# Fitting a helix and a tail to a bacterial nucleoside phosphorylase

A methionine on one strand of bacterial pyrimidine/purine nucleoside phosphorylase offers a flexible, greasy surface beside a proline-containing loop. Our 91-residue minibinder lays helix 4 across this patch and runs its C-terminal tail toward a pocket lined with aromatic side chains.

Target sequence: MAFPEKLTSVAIKVAANVYFDGAVVSRSVELPDGAKKTLGFMQRGQYEFNTRQAELMDIVSGSVEVMIPGADGPIRAVGGESFHVPADVEFAITVNEPTDYVCSFLPD

Starting binder: SEEKGMKKVLKKLKKLLKKVKEKENRKFVKKAIKDLEKAGDIDEFREVGIKHLEERKKREDTPERIWVYVSLLTALRKAGVLPPPDEKYRQ

A model of the two together, with the target as the first chain:
Amino acid sequence: MAFPEKLTSVAIKVAANVYFDGAVVSRSVELPDGAKKTLGFMQRGQYEFNTRQAELMDIVSGSVEVMIPGADGPIRAVGGESFHVPADVEFAITVNEPTDYVCSFLPD
Amino acid sequence: SEEKGMKKVLKKLKKLLKKVKEKENRKFVKKAIKDLEKAGDIDEFREVGIKHLEERKKREDTPERIWVYVSLLTALRKAGVLPPPDEKYRQ
Repeated sequence: MAFPEKLTSVAIKVAANVYFDGAVVSRSVELPDGAKKTLGFMQRGQYEFNTRQAELMDIVSGSVEVMIPGADGPIRAVGGESFHVPADVEFAITVNEPTDYVCSFLPD
Repeated sequence: SEEKGMKKVLKKLKKLLKKVKEKENRKFVKKAIKDLEKAGDIDEFREVGIKHLEERKKREDTPERIWVYVSLLTALRKAGVLPPPDEKYRQ
């Protein structure tokens, strides 16, 4: 497991973040040190997002293929793997099966 | 300047071309570069860019085809050729 089994002492935004008519859902959390993350779940499908901040994506379980500008081509990731997305890009993600993830927002 | 932005897009597309492996996708990037190089001003450059983006947008696309699409879109937006994205971002 590339990510700890639990987070403790976190503030959780009560309202979920809902995208693509419910196919992608996440919850925003803030750690005691001010670090911000989302804990999310994606159904099988294809989605496009854009970034303001750079992100670290930790895949907890599942399977994705991501298409990120500036990379050396499409990237595959399964549970236990991670990848970075640069700030200020459009990227696409193909979710091959229901996928559980943690997104960490990186400071500039 | 507008000229600097257009040159940045072309530079990024030429770098992308070096990484693209599938023949169809290589042909697309080469065609996009050629058409964009012919544009006489920013308005024509934008119109050409939009045309190429529209030709690539499909849900059943291969990963490399999608990767080319998002790379072209990002290059055009960062150079100020297209407006910035909406507030749609990952949470």

However plausible they look, the structures and binding effects here are computed predictions, not measurements. Each step edits the working design, meaning the best binder so far. Target residues are labelled as such, and all others belong to the binder.

## Helix 4 and the methionine patch

Step 1 makes Glu64Lys in the starting binder, where the glutamate only grazes target Pro74. Predicted affinity decreases sharply, and no reliable bound arrangement emerges. Reversing a charge near the start of a helix could disturb it, but the contacts alone don't explain so large an effect.

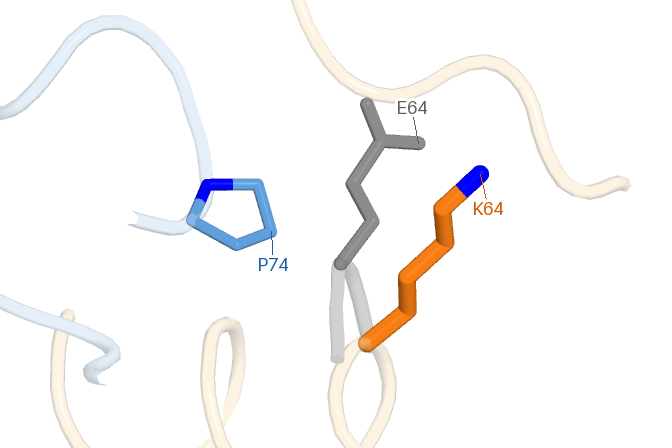
Glu64Lys near target Pro74, with the old side chain gray, the new one orange and the target blue. These views use one predicted model apiece and draw its polar contacts as dashes; the text goes by what most predictions agree on, which may be fewer bonds.

Step 2 is Val70Ala + Tyr89Glu. Val70 sits against target Met67, Pro69, Glu90 and Phe91, while Tyr89 brushes target Tyr19, Phe49 and Asn50. The calculation strongly disfavors the pair and cannot place the binder with confidence. Both edits remove nonpolar surface, so either could be responsible.

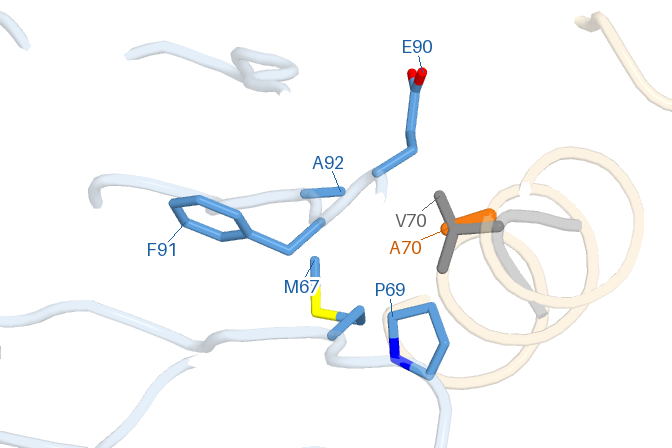
Val70Ala among target Met67, Pro69, Glu90 and Phe91.

## The tail and the aromatic pocket

Step 3 changes the terminal residue with Gln91Met. The glutamine lies against target Asn17 and Tyr19, and its backbone hydrogen-bonds to target Ser26 and Thr38. The edit is predicted to strengthen binding and joins the working design. Met91 keeps the bond to target Thr38 and settles among target Phe49, Met57, Phe91 and Tyr101, whose hydrophobic surfaces probably suit a thioether better than an amide. Nearby, Asp86 gains a backbone hydrogen bond to target Asn50, and Tyr89 meets target Phe20.

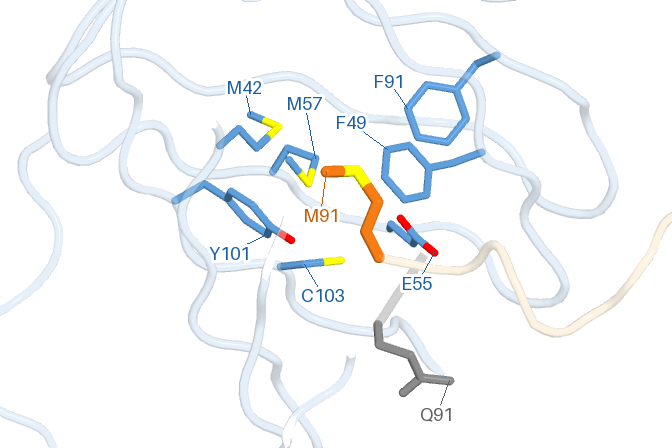
Gln91Met with target Phe49, Met57, Phe91 and Tyr101.

Step 4 combines Glu64Asp + Glu87Arg + Lys88Tyr + Tyr89Phe. The first three positions have only glancing contacts, with target Pro74, Asn50 and Tyr19 respectively. Tyr89 rests on target Phe20 and Phe49 and pairs its backbone with that of target Asn50. Predicted affinity decreases, so the set is dropped. Tyr88 now covers target Asn50, Thr51 and Arg52, and Phe89 trades target Phe20 for Tyr19. However, Asp86 and Arg90 lose their hydrogen bonds to target Asn50, which may outweigh the added packing.

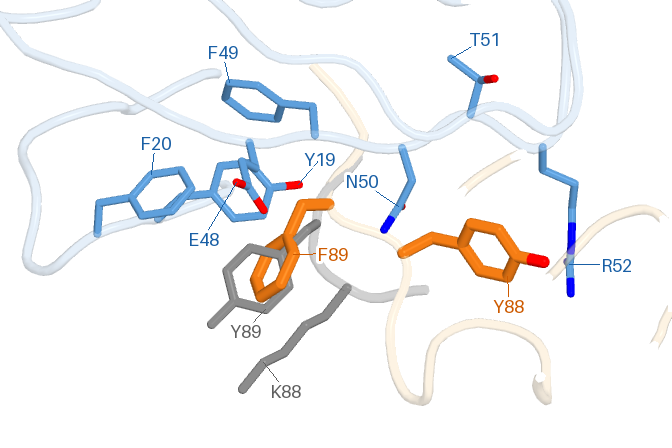
Tyr89Phe and Lys88Tyr near target Tyr19, Phe20, Phe49, Asn50 and Arg52.

Step 5 tries Glu64Asp + Glu87Ser, replacing glutamates that skim target Pro74 and Asn50. This is predicted to weaken binding greatly. Asp64 sits more closely on target Pro74, but Trp67, Val70 and Thr74 lose packing against target Ile68, Glu90 and Val89 respectively. The same Trp67 contact disappears in step 4, hinting that Asp64 shifts the helix, though neither step isolates it.

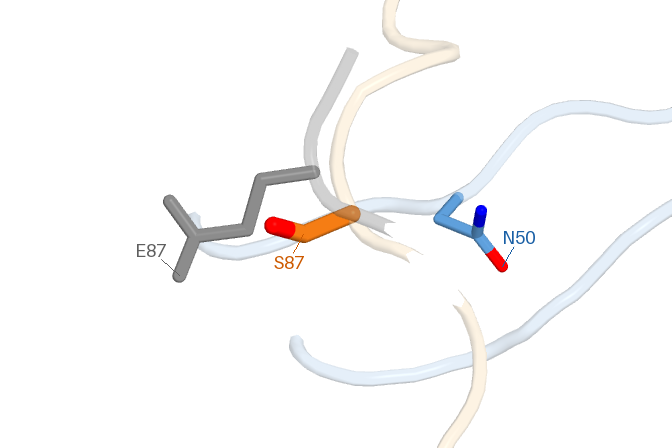
Glu87Ser beside target Asn50.

Step 6 is Arg56Lys + Met91Gln. Arg56, on helix 3, forms a salt bridge with target Glu48, and Met91 occupies the aromatic pocket. The pair is disfavored by the calculation. Lys56 finds no lasting partner, and Gln91 keeps the backbone bond to target Thr38 without the pocket packing. That agrees with step 3, although the lost salt bridge may also contribute.

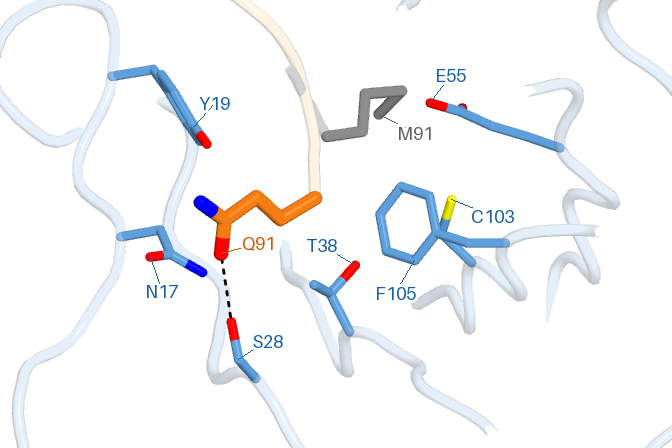
Met91Gln with target Asn17, Tyr19, Thr38 and Glu55.

## The start of helix 4 and the flanking loops

Step 7 brings Pro63Val + Ile66Arg + Asp86Ser + Met91Leu. Pro63 contacts target Glu65 and Pro74, Ile66 leans on target Met67, Asp86 bonds through its backbone to target Asn50, and Met91 fills the pocket. Predicted affinity decreases steeply. Yet Leu91 still occupies the pocket and Arg66 forms a salt bridge with target Glu48, while Ser86 loses steady contact. These contacts give no clear account of the size of the drop.

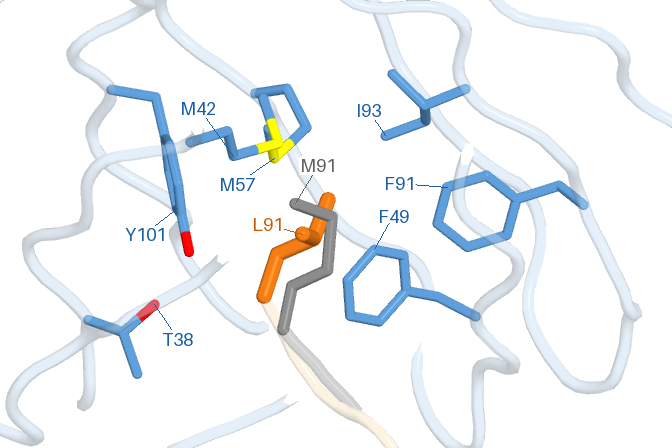
Met91Leu among target Phe49, Met57, Phe91 and Tyr101.

Step 8 makes Arg59Lys + Glu60Lys + Pro63Ala + Pro85Gly. Loop residues 59 and 60 have no stable target contact, Pro63 touches target Glu65 and Pro74, and Pro85 lies on target Asn50. The set is predicted to improve binding, and all four edits carry forward. Lys60 forms a salt bridge with target Glu48, Ala63 keeps the proline's partners, and Gly85 makes only light contact. Replacing an acid with a base near target Glu48 is an appealing explanation, but removing the prolines could matter too.

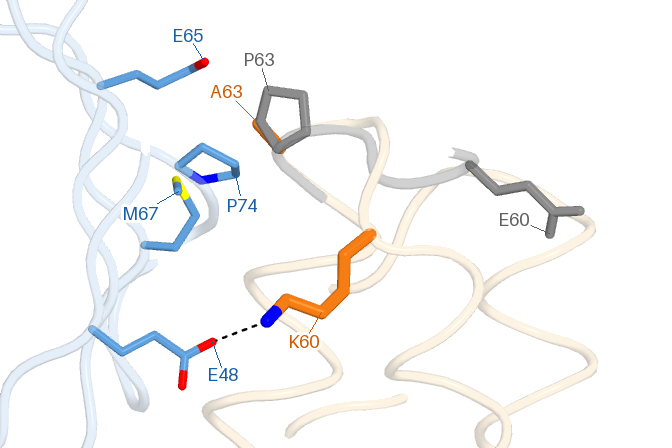
Pro63Ala and Glu60Lys with target Glu48, Glu65, Met67 and Pro74.

## The helix face and the stretch along target Asn50

Step 9 is Val70Arg + Lys78Glu. Val70 nestles against target Met67, Pro69, Glu90 and Phe91, and Lys78 lies against target Asp88. The calculation strongly disfavors this variant. Arg70 makes salt bridges to target Glu48 and Glu90 but leaves the hydrophobic patch, and Lys60 loses its own bridge. Glu78 loses contact with target Asp88, plausibly through repulsion. The new ion pairs seem a poor trade for what is lost.

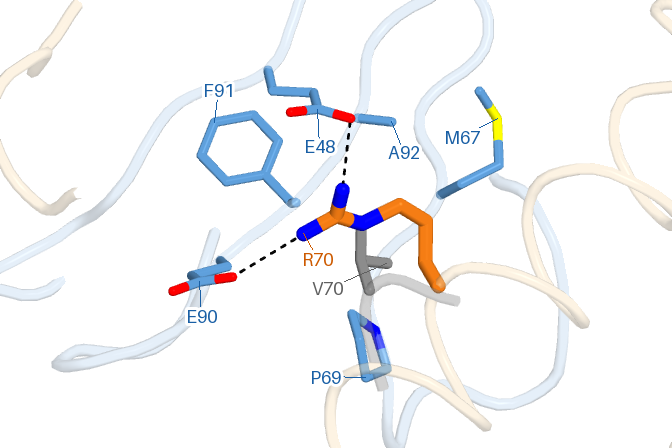
Val70Arg with target Glu48, Met67, Glu90 and Ala92.

Step 10 tests Ile66Tyr + Arg77Lys + Lys88Glu + Arg90Asn. Ile66 touches target Gln46 and Met67, Arg77 pairs with target Glu90, and Lys88 grazes target Tyr19. Arg90 hydrogen-bonds to target Asn50 and lies against target Arg52. The combination is predicted to impair binding severely. Tyr66 adds a hydrogen bond to target Glu48 and Lys77 keeps the salt bridge, but residues 86 and 90 lose their bonds to target Asn50. Val70 also slips off target Glu90 and Phe91, perhaps displaced by the bulkier tyrosine one turn away.

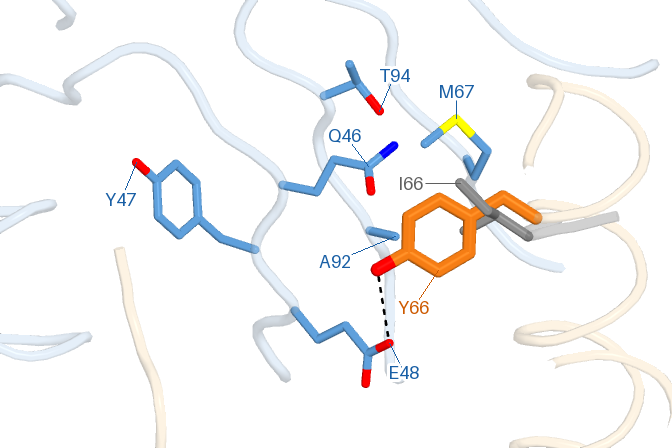
Ile66Tyr near target Gln46, Glu48, Met67 and Ala92.

Step 11 pairs Ile42Phe + Glu87Pro, in helix 3 and the tail, where neither residue has a persistent target contact. Predicted affinity increases, and both enter the working design. The new residues don't engage the target either, so contacts cannot explain the gain. Proline may stiffen the tail in a useful shape, or phenylalanine may improve the binder's own packing.

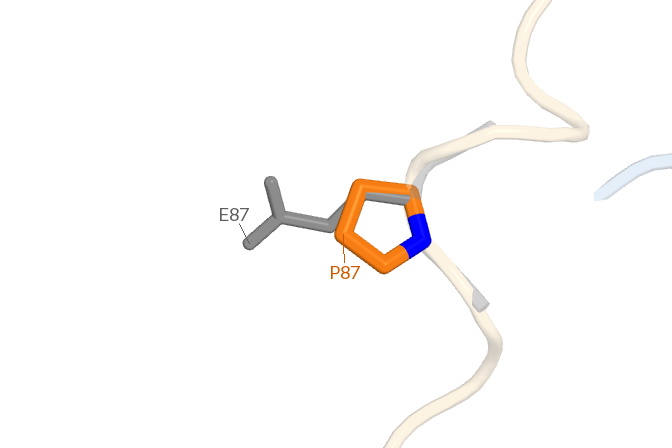
Glu87Pro, with no target residue near enough to be drawn.

Step 12 is Val70Thr + Lys78Arg + Asp86Glu + Lys88Met. Val70 covers the methionine patch, Lys78 meets target Asp88, the Asp86 backbone bonds to target Asn50, and Lys88 skims target Tyr19. A large decrease in predicted affinity follows. Thr70 keeps most of valine's partners and hydrogen-bonds to the backbone of target Met67, but residues 86 and 90 lose their bonds to target Asn50. A hydroxyl in a greasy site and a looser tail are both possible costs.

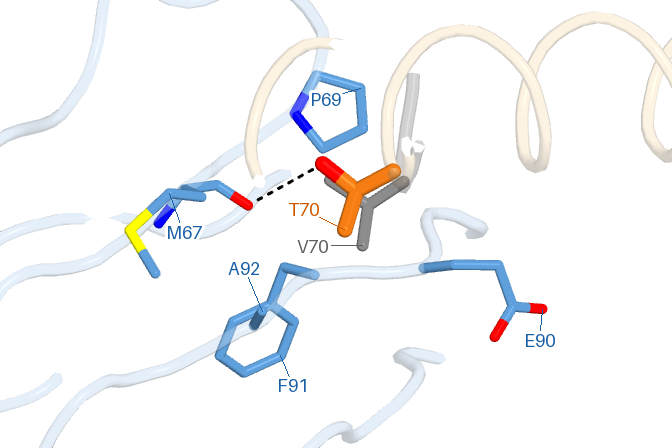
Val70Thr against target Met67, Pro69, Glu90 and Phe91.

## Around target Pro69 and Pro74

Step 13 makes Thr74Ile + Gly85Asn. Thr74 fits against target Pro69 and Val89 and hydrogen-bonds to the backbone of target Glu90, while Gly85 brushes target Asn50 and Glu90. The pair is predicted to weaken binding drastically, leaving no dependable model of the complex. Isoleucine lacks the hydroxyl for that bond, though the tail may also need glycine's flexibility.

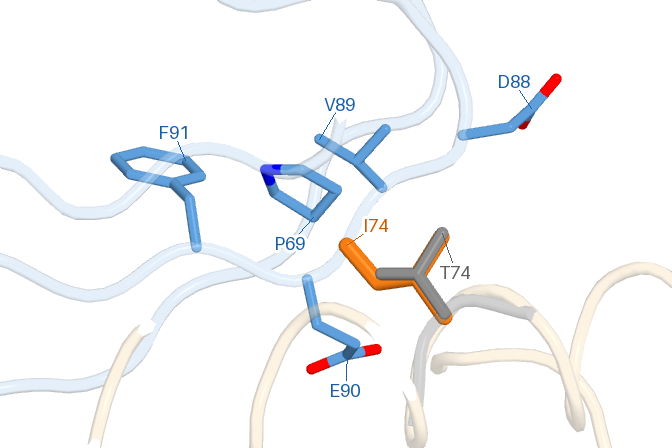
Thr74Ile laid onto the earlier design's pose, with target Pro69, Val89 and Glu90.

Step 14 is Ala63Ser, at a residue resting on target Pro74. Predicted affinity is essentially unchanged, and the working design keeps alanine. Serine retains that contact and adds a hydrogen bond to target Glu65, which may merely replace bonds to water.

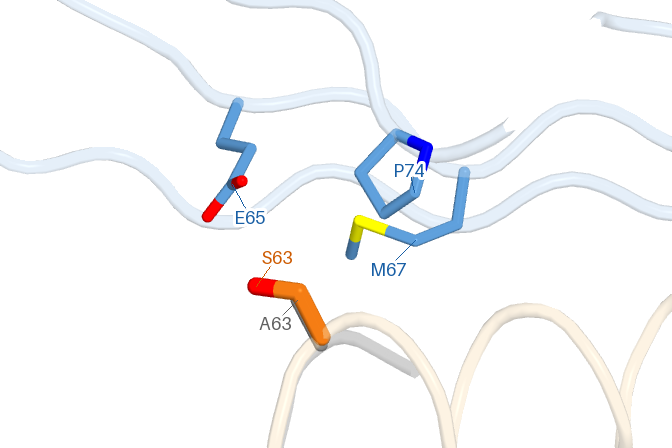
Ala63Ser beside target Glu65, Met67 and Pro74.

Step 15 tries Trp67Met + Met91Tyr. Trp67 spans target Met67, Ile68, Asp72, Gly73 and Pro74 and hydrogen-bonds to the backbone of target Ile68. Met91 sits in the pocket, now also touching target Ile93. The edits are strongly disfavored by the calculation. The binder's new methionine reaches only target Met67 and Ile68 and lacks the hydrogen bond, while Tyr91 stays in the pocket but loses its backbone bond to target Thr38. Either the missing indole or a crowded pocket could be the cause.

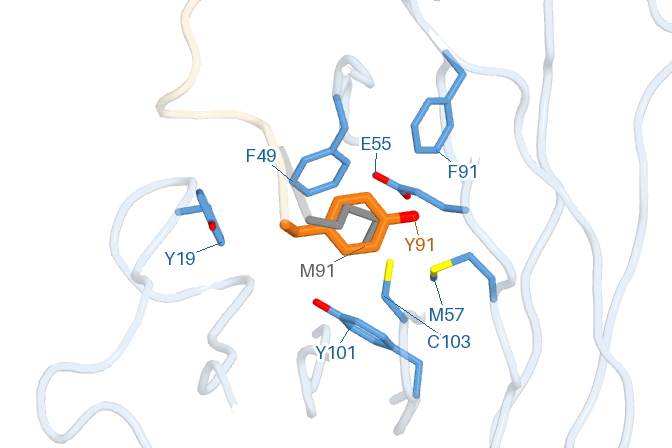
Met91Tyr among target Tyr19, Phe49, Met57, Phe91 and Tyr101.

Step 16, Ala63Thr, again replaces the methyl group lying on target Pro74. It is predicted to impair binding. Thr63 adds contact with target Met67, but Trp67 loses its packing on target Ile68, Asp72 and Gly73. Since serine is tolerated, the likely trouble is threonine's branched shape nudging the tryptophan off the target loop.

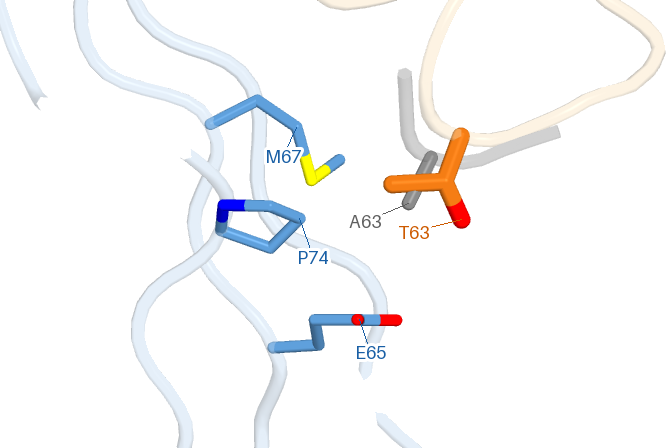
Ala63Thr beside target Glu65, Met67 and Pro74.

Step 17 makes Thr74Lys alone, at the residue that touches target Pro69 and Val89 and bonds to the backbone of target Glu90. Predicted affinity decreases sharply, with no trustworthy placement of the binder. Together with step 13, this suggests a snug site that needs a short hydrogen-bonding side chain.

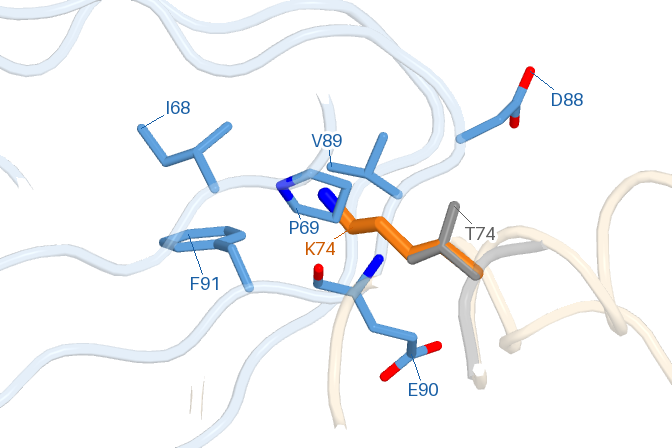
Thr74Lys laid onto the earlier design's pose, with target Pro69, Asp88, Val89 and Glu90.

## The arginines facing target Glu90 and Asn50

Step 18 combines Trp67Tyr + Arg77Pro + Lys88Ala + Arg90Lys. Trp67 covers the target loop, Arg77 pairs with target Glu90, Lys88 grazes target Tyr19, and Arg90 lies along target Asn50 and Arg52. The calculation heavily disfavors the set and finds no convincing complex. Proline removes the charge at 77 and probably distorts helix 4, but its effect cannot be separated from the others.

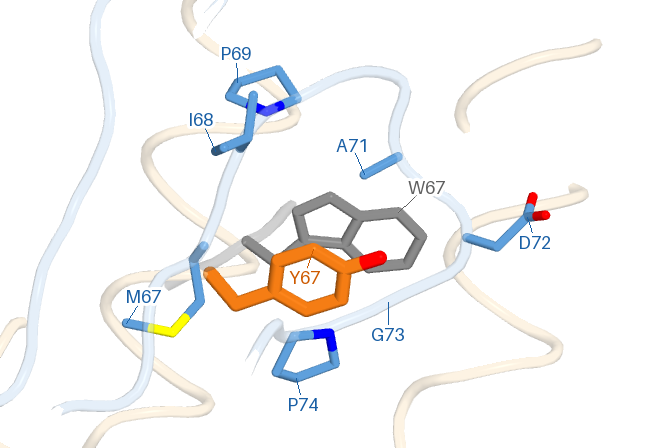
Trp67Tyr with target Met67, Ile68, Asp72, Gly73 and Pro74.

Step 19 is Ser71Ala + Arg77Met + Lys78Arg + Arg90Gln. Ser71 lightly touches target Pro69, Arg77 and Lys78 face target Glu90 and Asp88, and Arg90 bonds to target Asn50. This is predicted to weaken binding substantially. Arg78 gains hydrogen bonds to the backbone of target Ala87 and Asp88. Met77 and Gln90 keep their packing but lose, respectively, the salt bridge and the bond to target Asn50, which suggests that shape alone is not enough there.

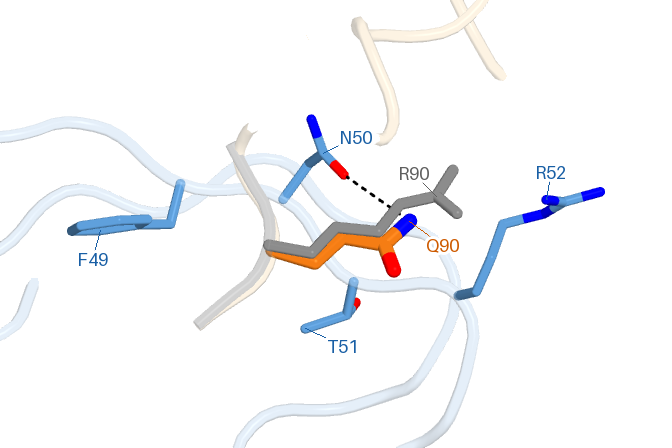
Arg90Gln near target Phe49, Asn50, Thr51 and Arg52.

## The whole interface

The best design is the one from step 11, with predicted binding far stronger than at the start. It carries Ile42Phe + Arg59Lys + Glu60Lys + Pro63Ala + Pro85Gly + Glu87Pro + Gln91Met.

Final binder: SEEKGMKKVLKKLKKLLKKVKEKENRKFVKKAIKDLEKAGDFDEFREVGIKHLEERKKKKDTAERIWVYVSLLTALRKAGVLPPGDPKYRM

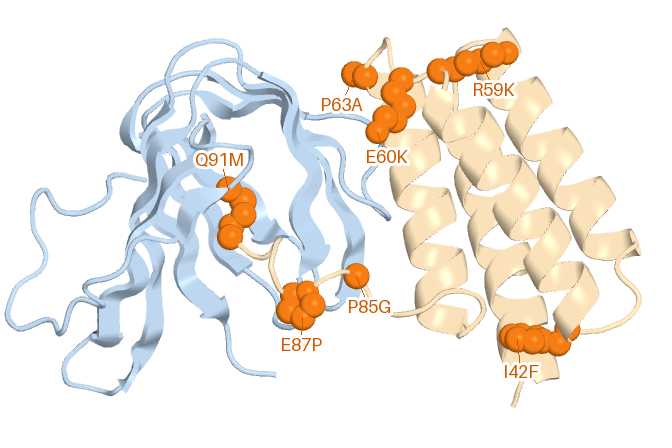
The final complex, with the target pale blue, the binder pale orange and side chains that differ from the start as orange spheres.

On helix 4, the predictions favor a broad indole at 67 over the target loop, a compact hydrophobe at 70 against target Met67 and Pro69, and threonine at 74 to reach the backbone of target Glu90. Position 63 suits alanine or serine. Around this core, the favored design pairs Lys19, Lys60 and Arg77 with target Asp72, Glu48 and Glu90 respectively.

In the tail, they favor methionine at 91 for the aromatic pocket, with residues 86, 89 and 90 hydrogen-bonded to target Asn50. Single edits argue against threonine at 63 and lysine at 64 or 74. Combined edits warn, less directly, against shrinking Trp67, making position 70 polar, or adding contacts at the expense of those that already seat the helix and tail.